Side-chain swaps in a minibinder against a Tenacibaculum LTXXQ motif family protein

The target, an LTXXQ motif family protein from Tenacibaculum or possibly one domain of it: MKRIVLLTTLCLLTFKVNAQRGPGNPKIKAFKIAFITEKLNLNETEAAKFWPIYNKFEDTNLSLIQKEKKEIRKKVKEAGGIEKISDKEAETYLSKLQEVRKALYDNKIQFHNSLIEFLPAKKILLLEIAEHEFNRRLMERLKNRRMERRR

The starting design, a minibinder of 79 residues: MSEEEYEEGEELLQEYLDELEETFIEEFPDDSEDFDREVALFIYYWNKMVDAFEDFRDGDISLEEFREILEELLLMYKQ

Backbone model:
Amino acid sequence: MKRIVLLTTLCLLTFKVNAQRGPGNPKIKAFKIAFITEKLNLNETEAAKFWPIYNKFEDTNLSLIQKEKKEIRKKVKEAGGIEKISDKEAETYLSKLQEVRKALYDNKIQFHNSLIEFLPAKKILLLEIAEHEFNRRLMERLKNRRMERRR
Amino acid sequence: MSEEEYEEGEELLQEYLDELEETFIEEFPDDSEDFDREVALFIYYWNKMVDAFEDFRDGDISLEEFREILEELLLMYKQ
């Protein structure tokens, strides 16, 4: 009993020392991959096809979100806010916003169309639920870290 | 690098990640229409800050260069 507890304690201490050599705040992507893999219960064949498609979807999705931020949100802020732009300028920004939102939608549809070739529709729907659940859990974890810092 | 410099880098990373978290929590409650898209932005900047720390840890950039990258990333996120 005590030898097992001591060995477990030594393993934990060794793990902590090794963790000090890497960042204490690892990339969030690794946690997301683990969460989605578990929730979807992907077999080896499904996983090998899924992750390249998912990564391409995420890269395009992020690029479009950043385009909206740079070309609309940042530009309006730099002008001094929405009350400082003309209606003509607002018309231009509204058109750009519509373009980006359509592209986001089209990217999601292409993503689902790629997945349906080898995944049951149930797993695709579960993916949508799981992604939102991950994001809500991430927010909860961040709020908890914030409270622990203030102690 | 020395253990002291490594620890300074880790403390600096923690400081900027904490500010990134504060900014995100204050601006985007979890019932926001844009919540999932804003999480994607937050994750991107978080991962870029960790990437910069890895470059610093590996000796590819100095502590001062690391600080400058963190400042730029935080500014870009807040804009």
């Amino acid at each position: 009993m005590k030898r097992i507890v001591l060995l477990t304690t030594l393993c934990l201490l060794t793990f902590k020392v090794n963790a000090q050599r890497g960042p204490g705040n690892p990339k969030i992507k690794a946690f997301k991959i683990a969460f989605i893999t578990e929730k979807l219960n992907l077999n080896e064949t499904e996983a090998a096809k899924f992750w390249p498609i998912y990564n391409k979807f995420e890269d395009t999705n992020l690029s479009l979100i950043q385009k909206e931020k740079k070309e609309i949100r940042k530009k309006v802020k730099e002008a001094g806010g929405i009350e400082k732009i003309s209606d003509k300028e607002a018309e231009t920004y509204l058109s750009k916003l519509q373009e980006v939102r359509k592209a986001l939608y089209d990217n999601k549809i292409q993503f689902h169309n790629s997945l349906i070739e080898f995944l049951p529709a149930k797993k695709i729907l579960l993916l949508e639920i799981a992604e939102h659940e991950f994001n809500r859990r991430l927010m909860e974890r961040l709020k908890n870290r914030r409270m622990e810092r203030r102690r | 690098m020395s253990e002291e410099e490594y620890e300074e880098g880790e403390e600096l990373l923690q400081e900027y990640l904490d500010e990134l978290e504060e900014t995100f929590i204050e601006e985007f409650p979890d019932d926001s229409e844009d919540f999932d898209r804003e999480v994607a932005l937050f994750i991107y900047y978080w991962n870029k800050m960790v990437d910069a720390f890895e470059d610093f840890r590996d000796g590819d950039i100095s502590l001062e260069e690391f600080r400058e990258i963190l400042e730029e990333l935080l500014l870009m996120y807040k804009q």

The site ran across several of the target's helices and the loop around Asn25. It offered greasy side chains, including Ile28, Ile65, Leu138, Met139 and Leu142, bordered by basic ones such as Lys27, Arg73, Arg146 and Arg149. The binder met these mainly with its first two helices. All structures and binding outcomes here were computed, not measured.

The first candidate combined p.Tyr6Lys, p.Val39Gln and p.Ile43Ser, and the predicted outcome was a large loss of binding. The binder's Tyr6 had rested on target Arg21 and hydrogen-bonded to the backbone there; lysine made no steady contact. In the second helix, Gln39 lay against target Leu138 where valine had met Asn135, while Ser43 kept isoleucine's contact with target Ile28 but lost Leu138. Polar groups on this greasy patch were plausibly costly, though no single swap could be blamed.

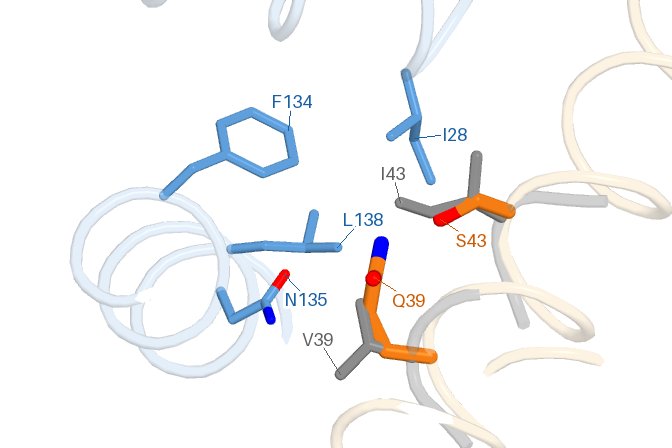
Binder swaps p.Ile43Ser and p.Val39Gln near target Ile28, Asn135 and Leu138, with old side chains gray, new ones orange and target residues blue. The close-ups each come from a single predicted structure, whose polar contacts are dashed; the discussion ignores those that don't recur across predictions.

When p.Gln14Asn was evaluated against the unchanged starting design, the computed call was neutral. The shorter amide still hydrogen-bonded to target Asn25, so either length seemed to serve.

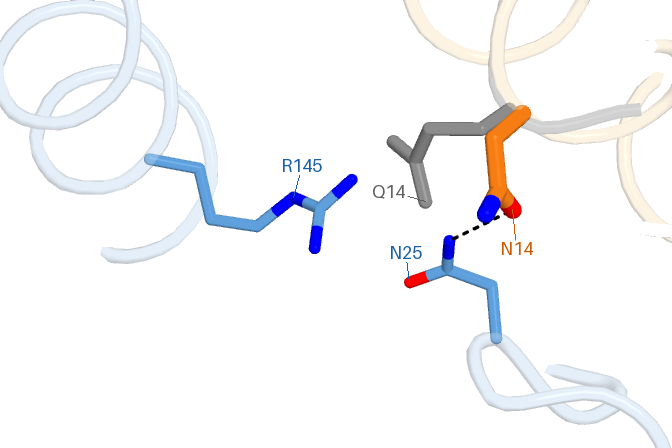
Binder swap p.Gln14Asn with target Asn25 and Arg145.

The p.Arg37His variant's affinity was estimated to be close to that of the best design so far. Histidine kept arginine's contact with target Ile65 and removed a positive charge from beside target Arg101. Any relief may have been offset elsewhere, since binder Asp34 came near the like-charged target Glu68.

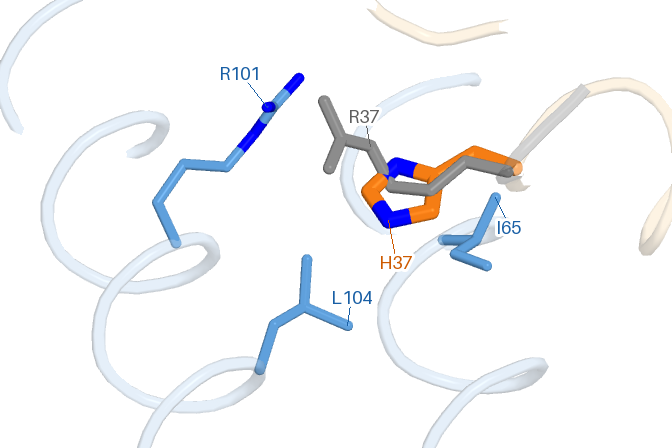
Binder swap p.Arg37His among target Ile65, Arg101 and Leu104.

Our calculations indicated that p.Phe24Met, p.Glu38Gln and p.Tyr77Trp together were neutral toward complex formation. Binder Met24 held target Met139 but lost Leu142, and Trp77 preserved a backbone hydrogen bond with target Lys69. The uncharged Gln38 gave up glutamate's salt bridge to target Arg73, but binder Asp34 took over that pairing, which may have compensated.

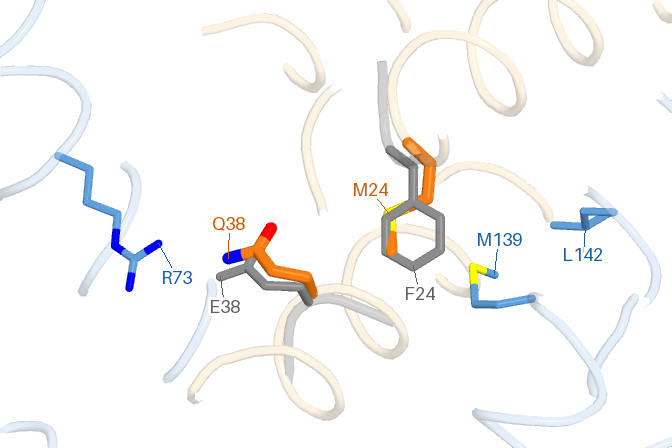
Binder swaps p.Phe24Met and p.Glu38Gln with target Arg73, Met139 and Leu142.

The predicted outcome of p.Tyr6His, p.Ile25Val and p.Val39Ile was a loss of binding. Histidine did not reproduce tyrosine's hold on target Arg21 and Gly22. Binder Val25, a carbon smaller than isoleucine, still met target Leu142 and Arg146 but no longer Lys143. Ile39 stayed on target Asn135, while nearby binder Phe42 came off target Leu138. Looser packing was a reasonable explanation, although the swaps were not separated.

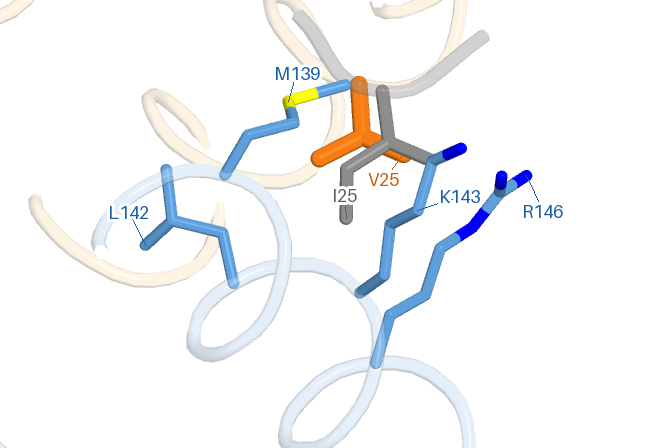
Binder swap p.Ile25Val with target Met139, Leu142, Lys143 and Arg146.

For p.Phe53Tyr, the predicted effect on binding was called neutral. The phenylalanine had leaned on target Pro23, whereas tyrosine found no steady partner, suggesting that this loop contact contributed little.

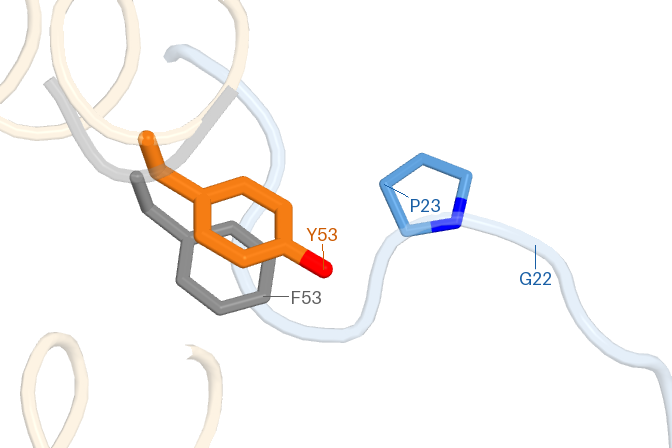
Binder swap p.Phe53Tyr beside target Gly22 and Pro23.

With p.Phe24Leu, p.Asp30Glu and p.Tyr77Phe, affinity was estimated to be higher than that of the best design so far. In the binder's loop, Asp30 had only grazed target Arg136 and Met139, and the longer glutamate settled against both. Leu24 kept target Met139 without Leu142, and Phe77 kept the backbone bond to target Lys69. New salt bridges also joined binder Asp34 to target Arg73 and binder Arg37 to target Glu68, though Arg37 now sat near Arg73 too.

Glutamate's extra reach toward a basic surface was an attractive explanation, but the gain belonged to the set. All three swaps were carried forward.

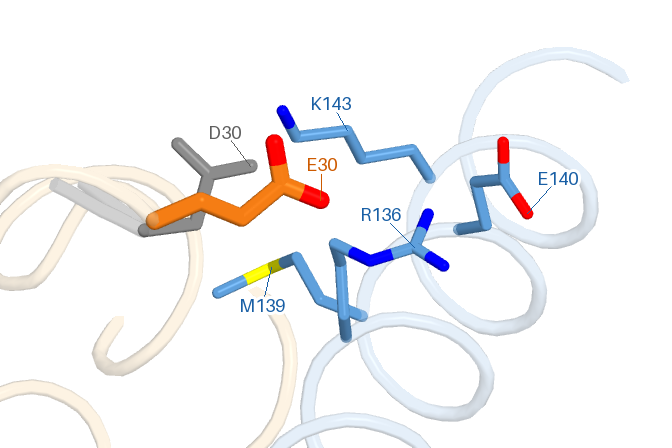
Binder swap p.Asp30Glu with target Arg136, Met139, Glu140 and Lys143.

On this new background, the calculations found p.Glu21Asp neutral toward complex formation. Glutamate had touched target Leu142 and paired with Arg145 and Arg149, while the shorter aspartate reached only Arg149. With other binder acids along this helix, the lost contacts were apparently dispensable.

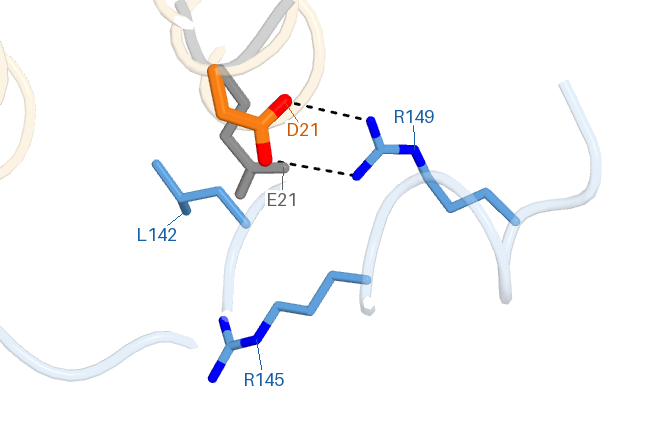
Binder swap p.Glu21Asp with target Leu142, Arg145 and Arg149.

The modelled outcome of p.Gln79Tyr was no real change in binding. At the binder's C terminus, the ring extended glutamine's contact with target Lys74 to Lys77. Leaning on flexible lysines at the rim probably offered little.

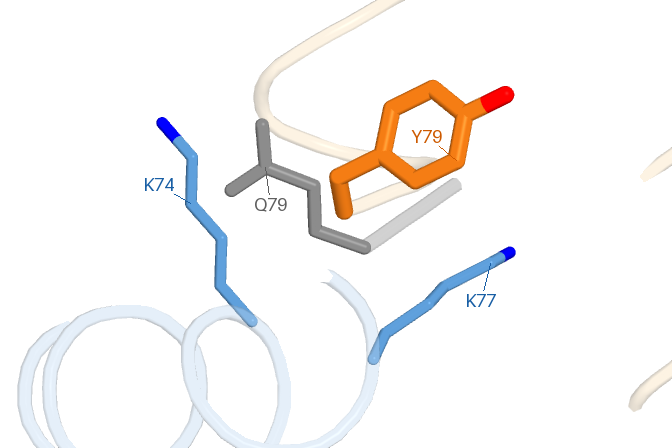
Binder swap p.Gln79Tyr beside target Lys74 and Lys77.

The combination of p.Phe35Trp, p.Asp36Trp and p.Phe53Asp was evaluated, and the predicted effect was strongly unfavorable. Binder Phe35 had nestled among target His132, Asn135, Arg136 and Met139; the larger tryptophan retained only Asn135 and Met139. Trp36 lay against target His132 and Asn135 without the hydrogen bonds aspartate had made to them, and Asp53 lost target Pro23. The salt bridge from binder Arg37 to target Glu68 also disappeared.

Since Tyr53 had lost the proline contact without penalty, suspicion fell on the adjacent tryptophans, which may have been too bulky. A cost from the new charge at position 53 could not be excluded.

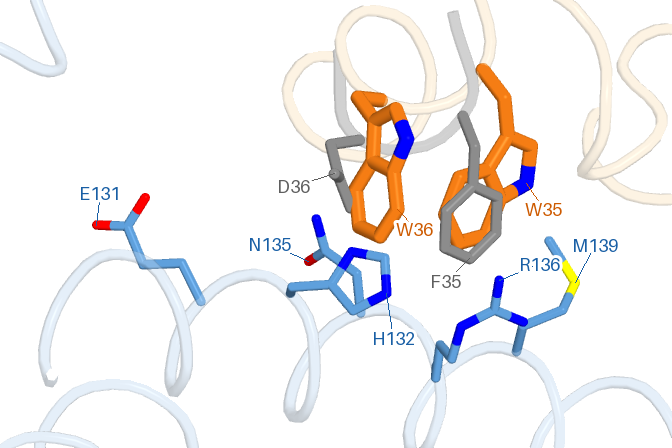
Binder swaps p.Phe35Trp and p.Asp36Trp with target His132, Asn135, Arg136 and Met139.

The p.Tyr6Glu variant's estimated affinity was close to that of the best design so far. Here tyrosine merely rested on target Arg21, and glutamate made no lasting contact. The ring was therefore expendable on this background, hinting that the earlier losses involving position 6 owed more to the accompanying swaps.

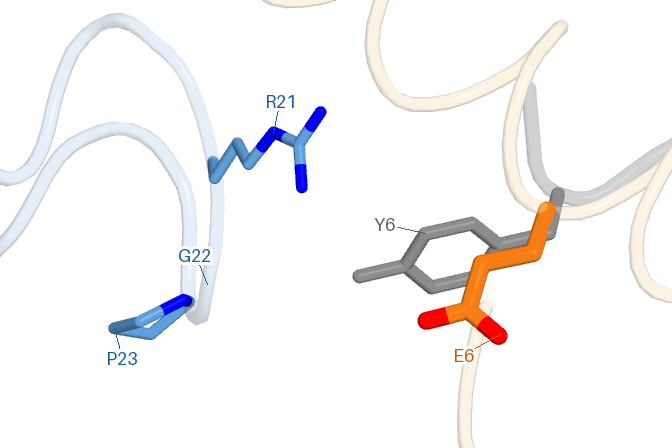
Binder swap p.Tyr6Glu near target Arg21, Gly22 and Pro23.

Our calculations indicated that p.Glu54Asp neither favored nor disfavored the complex. Glutamate had scarcely reached target Lys27 and aspartate had no steady contact, so there seemed little to lose.

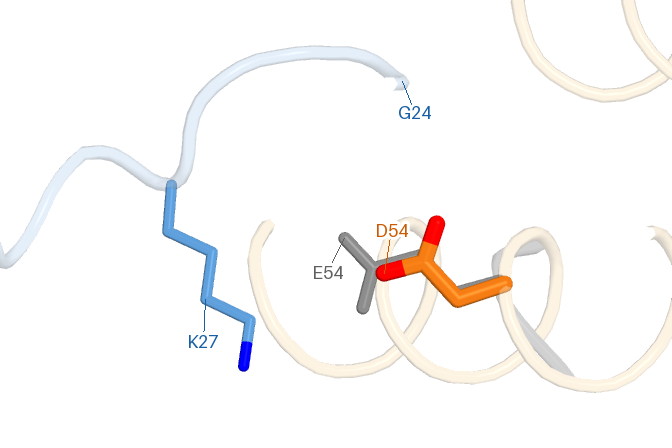
Binder swap p.Glu54Asp near target Gly24 and Lys27.

The predicted outcome of p.Asp18Arg was essentially unchanged binding. Arginine still lay against target Arg149, but a salt bridge had become a meeting of like charges. The contacts did not explain this tolerance, though solvent may screen charges at such an edge.

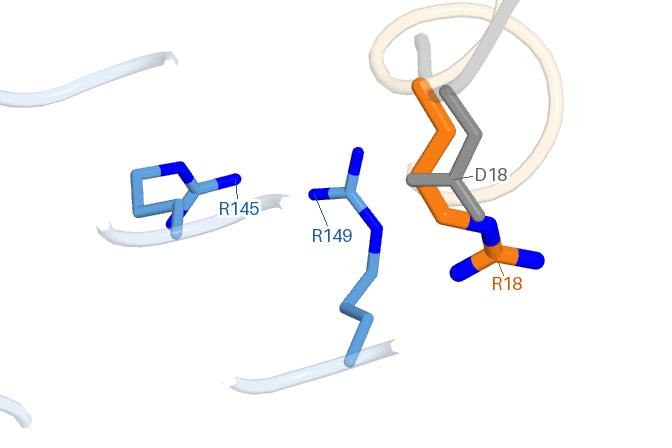
Binder swap p.Asp18Arg with target Arg145 and Arg149.

For p.Met76Leu, in the binder's third helix, the computed call was neutral. Neither side chain touched the target steadily. Binder Glu30 slipped off target Arg136 without evident cost, a caution against crediting that contact alone for the earlier gain.

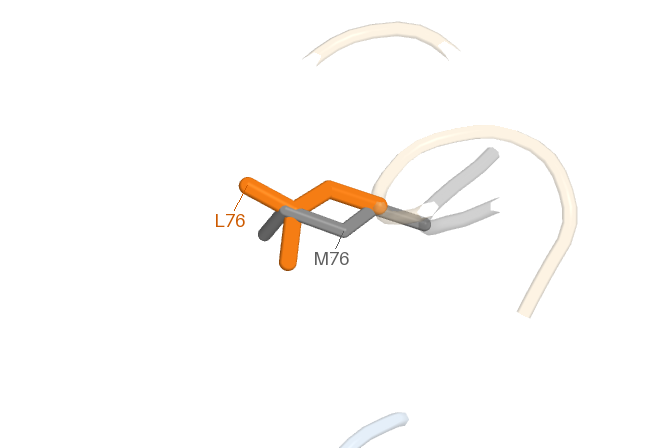
Binder swap p.Met76Leu, with no target residue close enough to be drawn.

The p.Asn47Asp variant's affinity was estimated to exceed that of the best design so far. In the binder's second helix, asparagine had rested on target Lys27 and hydrogen-bonded to the backbone of Ile28. Aspartate kept both interactions and also bonded to the backbone of target Lys29, although binder Trp46 lost touch with target Asn25.

These target residues lay where the loop entered a helix, and a helix's first turn has unpaired backbone NH groups. A carboxylate accepts hydrogen bonds through both oxygens, so it probably capped that turn better than the amide, perhaps helped by the neighboring lysines. This swap was carried forward.

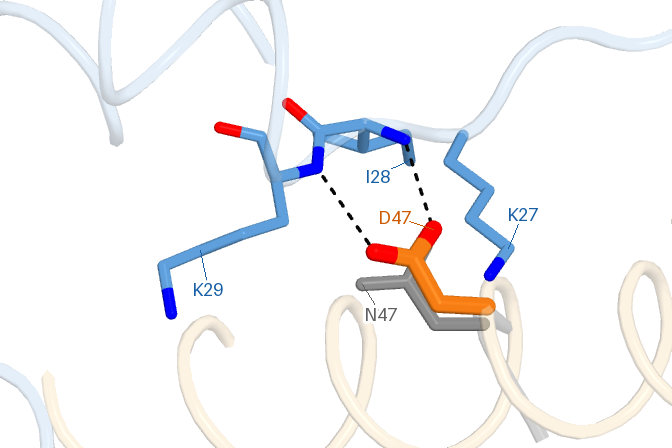
Binder swap p.Asn47Asp with target Lys27, Ile28 and Lys29.

At the same position, the calculations indicated that p.Asp47Phe disfavored complex formation. The ring lay across target Pro26, Ile28 and Lys29 but could not replace aspartate's hydrogen bonds, and binder Gln14 and Leu17 both let go of target Asn25. Taken together, the three residues tried here suggested that satisfying the backbone mattered more than covering it.

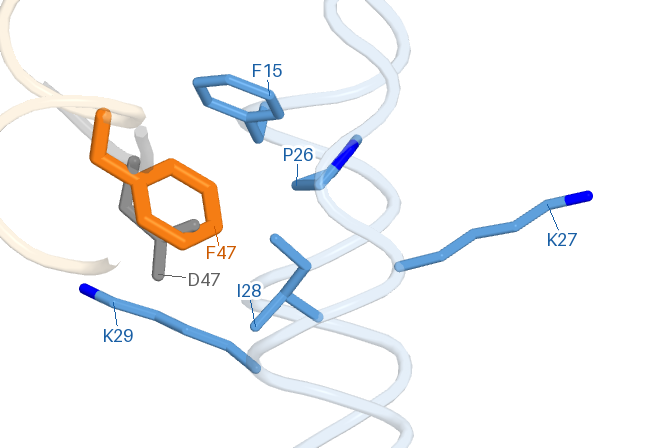
Binder swap p.Asp47Phe with target Pro26, Lys27, Ile28 and Lys29.

The predicted outcome of p.Arg37Ser was no real change in binding. Serine still touched target Ile65, shedding both the salt bridge to target Glu68 and the like-charge approaches to Arg73 and Arg101. Those effects may have cancelled; as with histidine earlier, the arginine proved replaceable.

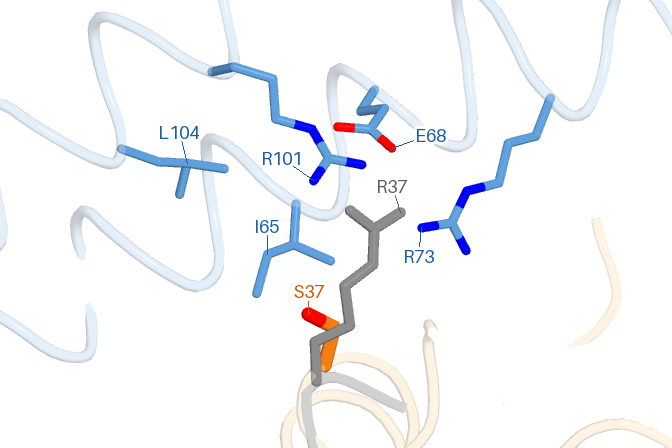
Binder swap p.Arg37Ser with target Ile65, Glu68, Arg73 and Arg101.

The best design overall carried p.Phe24Leu, p.Asp30Glu, p.Asn47Asp and p.Tyr77Phe. It was predicted to bind far better than the start, with a confidently modelled interface.

Its sequence: MSEEEYEEGEELLQEYLDELEETLIEEFPEDSEDFDREVALFIYYWDKMVDAFEDFRDGDISLEEFREILEELLLMFKQ

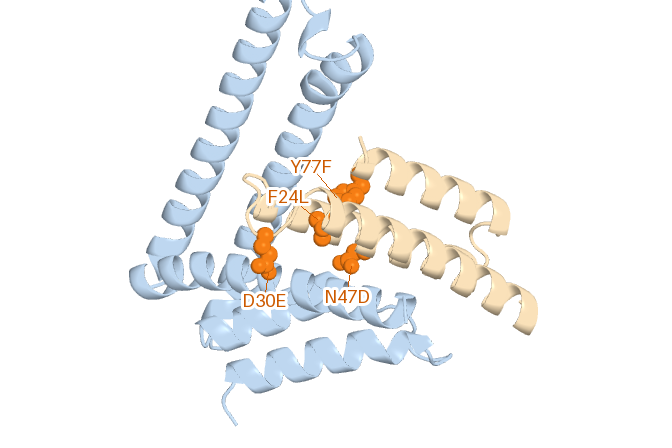
The whole final complex, with the target pale blue, the binder pale orange and the side chains that differ from the start as orange spheres.

For this target, the predictions favored a hydrophobic center with well-placed hydrogen-bond acceptors around it. The clearest preference was at binder position 47, for a small acid facing the backbone of target Ile28 and Lys29. In the modelled center, binder Leu24, Ile25, Phe35, Phe42 and Ile43 covered target Ile28, Leu138, Met139 and Leu142, binder Leu41 and Tyr44 met target Leu62, and binder Asp36 hydrogen-bonded to target His132 and Asn135. Leu24, Glu30 and Phe77 were favored as a group. Binder acids at 21, 22, 26, 34, 38 and 51 matched the target's basic rim, although individual salt bridges were often expendable, and positions 6, 14, 18, 37, 53, 54, 76 and 79 each tolerated a substitution.

The predictions argued against phenylalanine at binder position 47. Less certainly, because these swaps came only in combinations, they also argued against polar residues at 39 and 43, a smaller side chain at 25, and tryptophans at 35 and 36.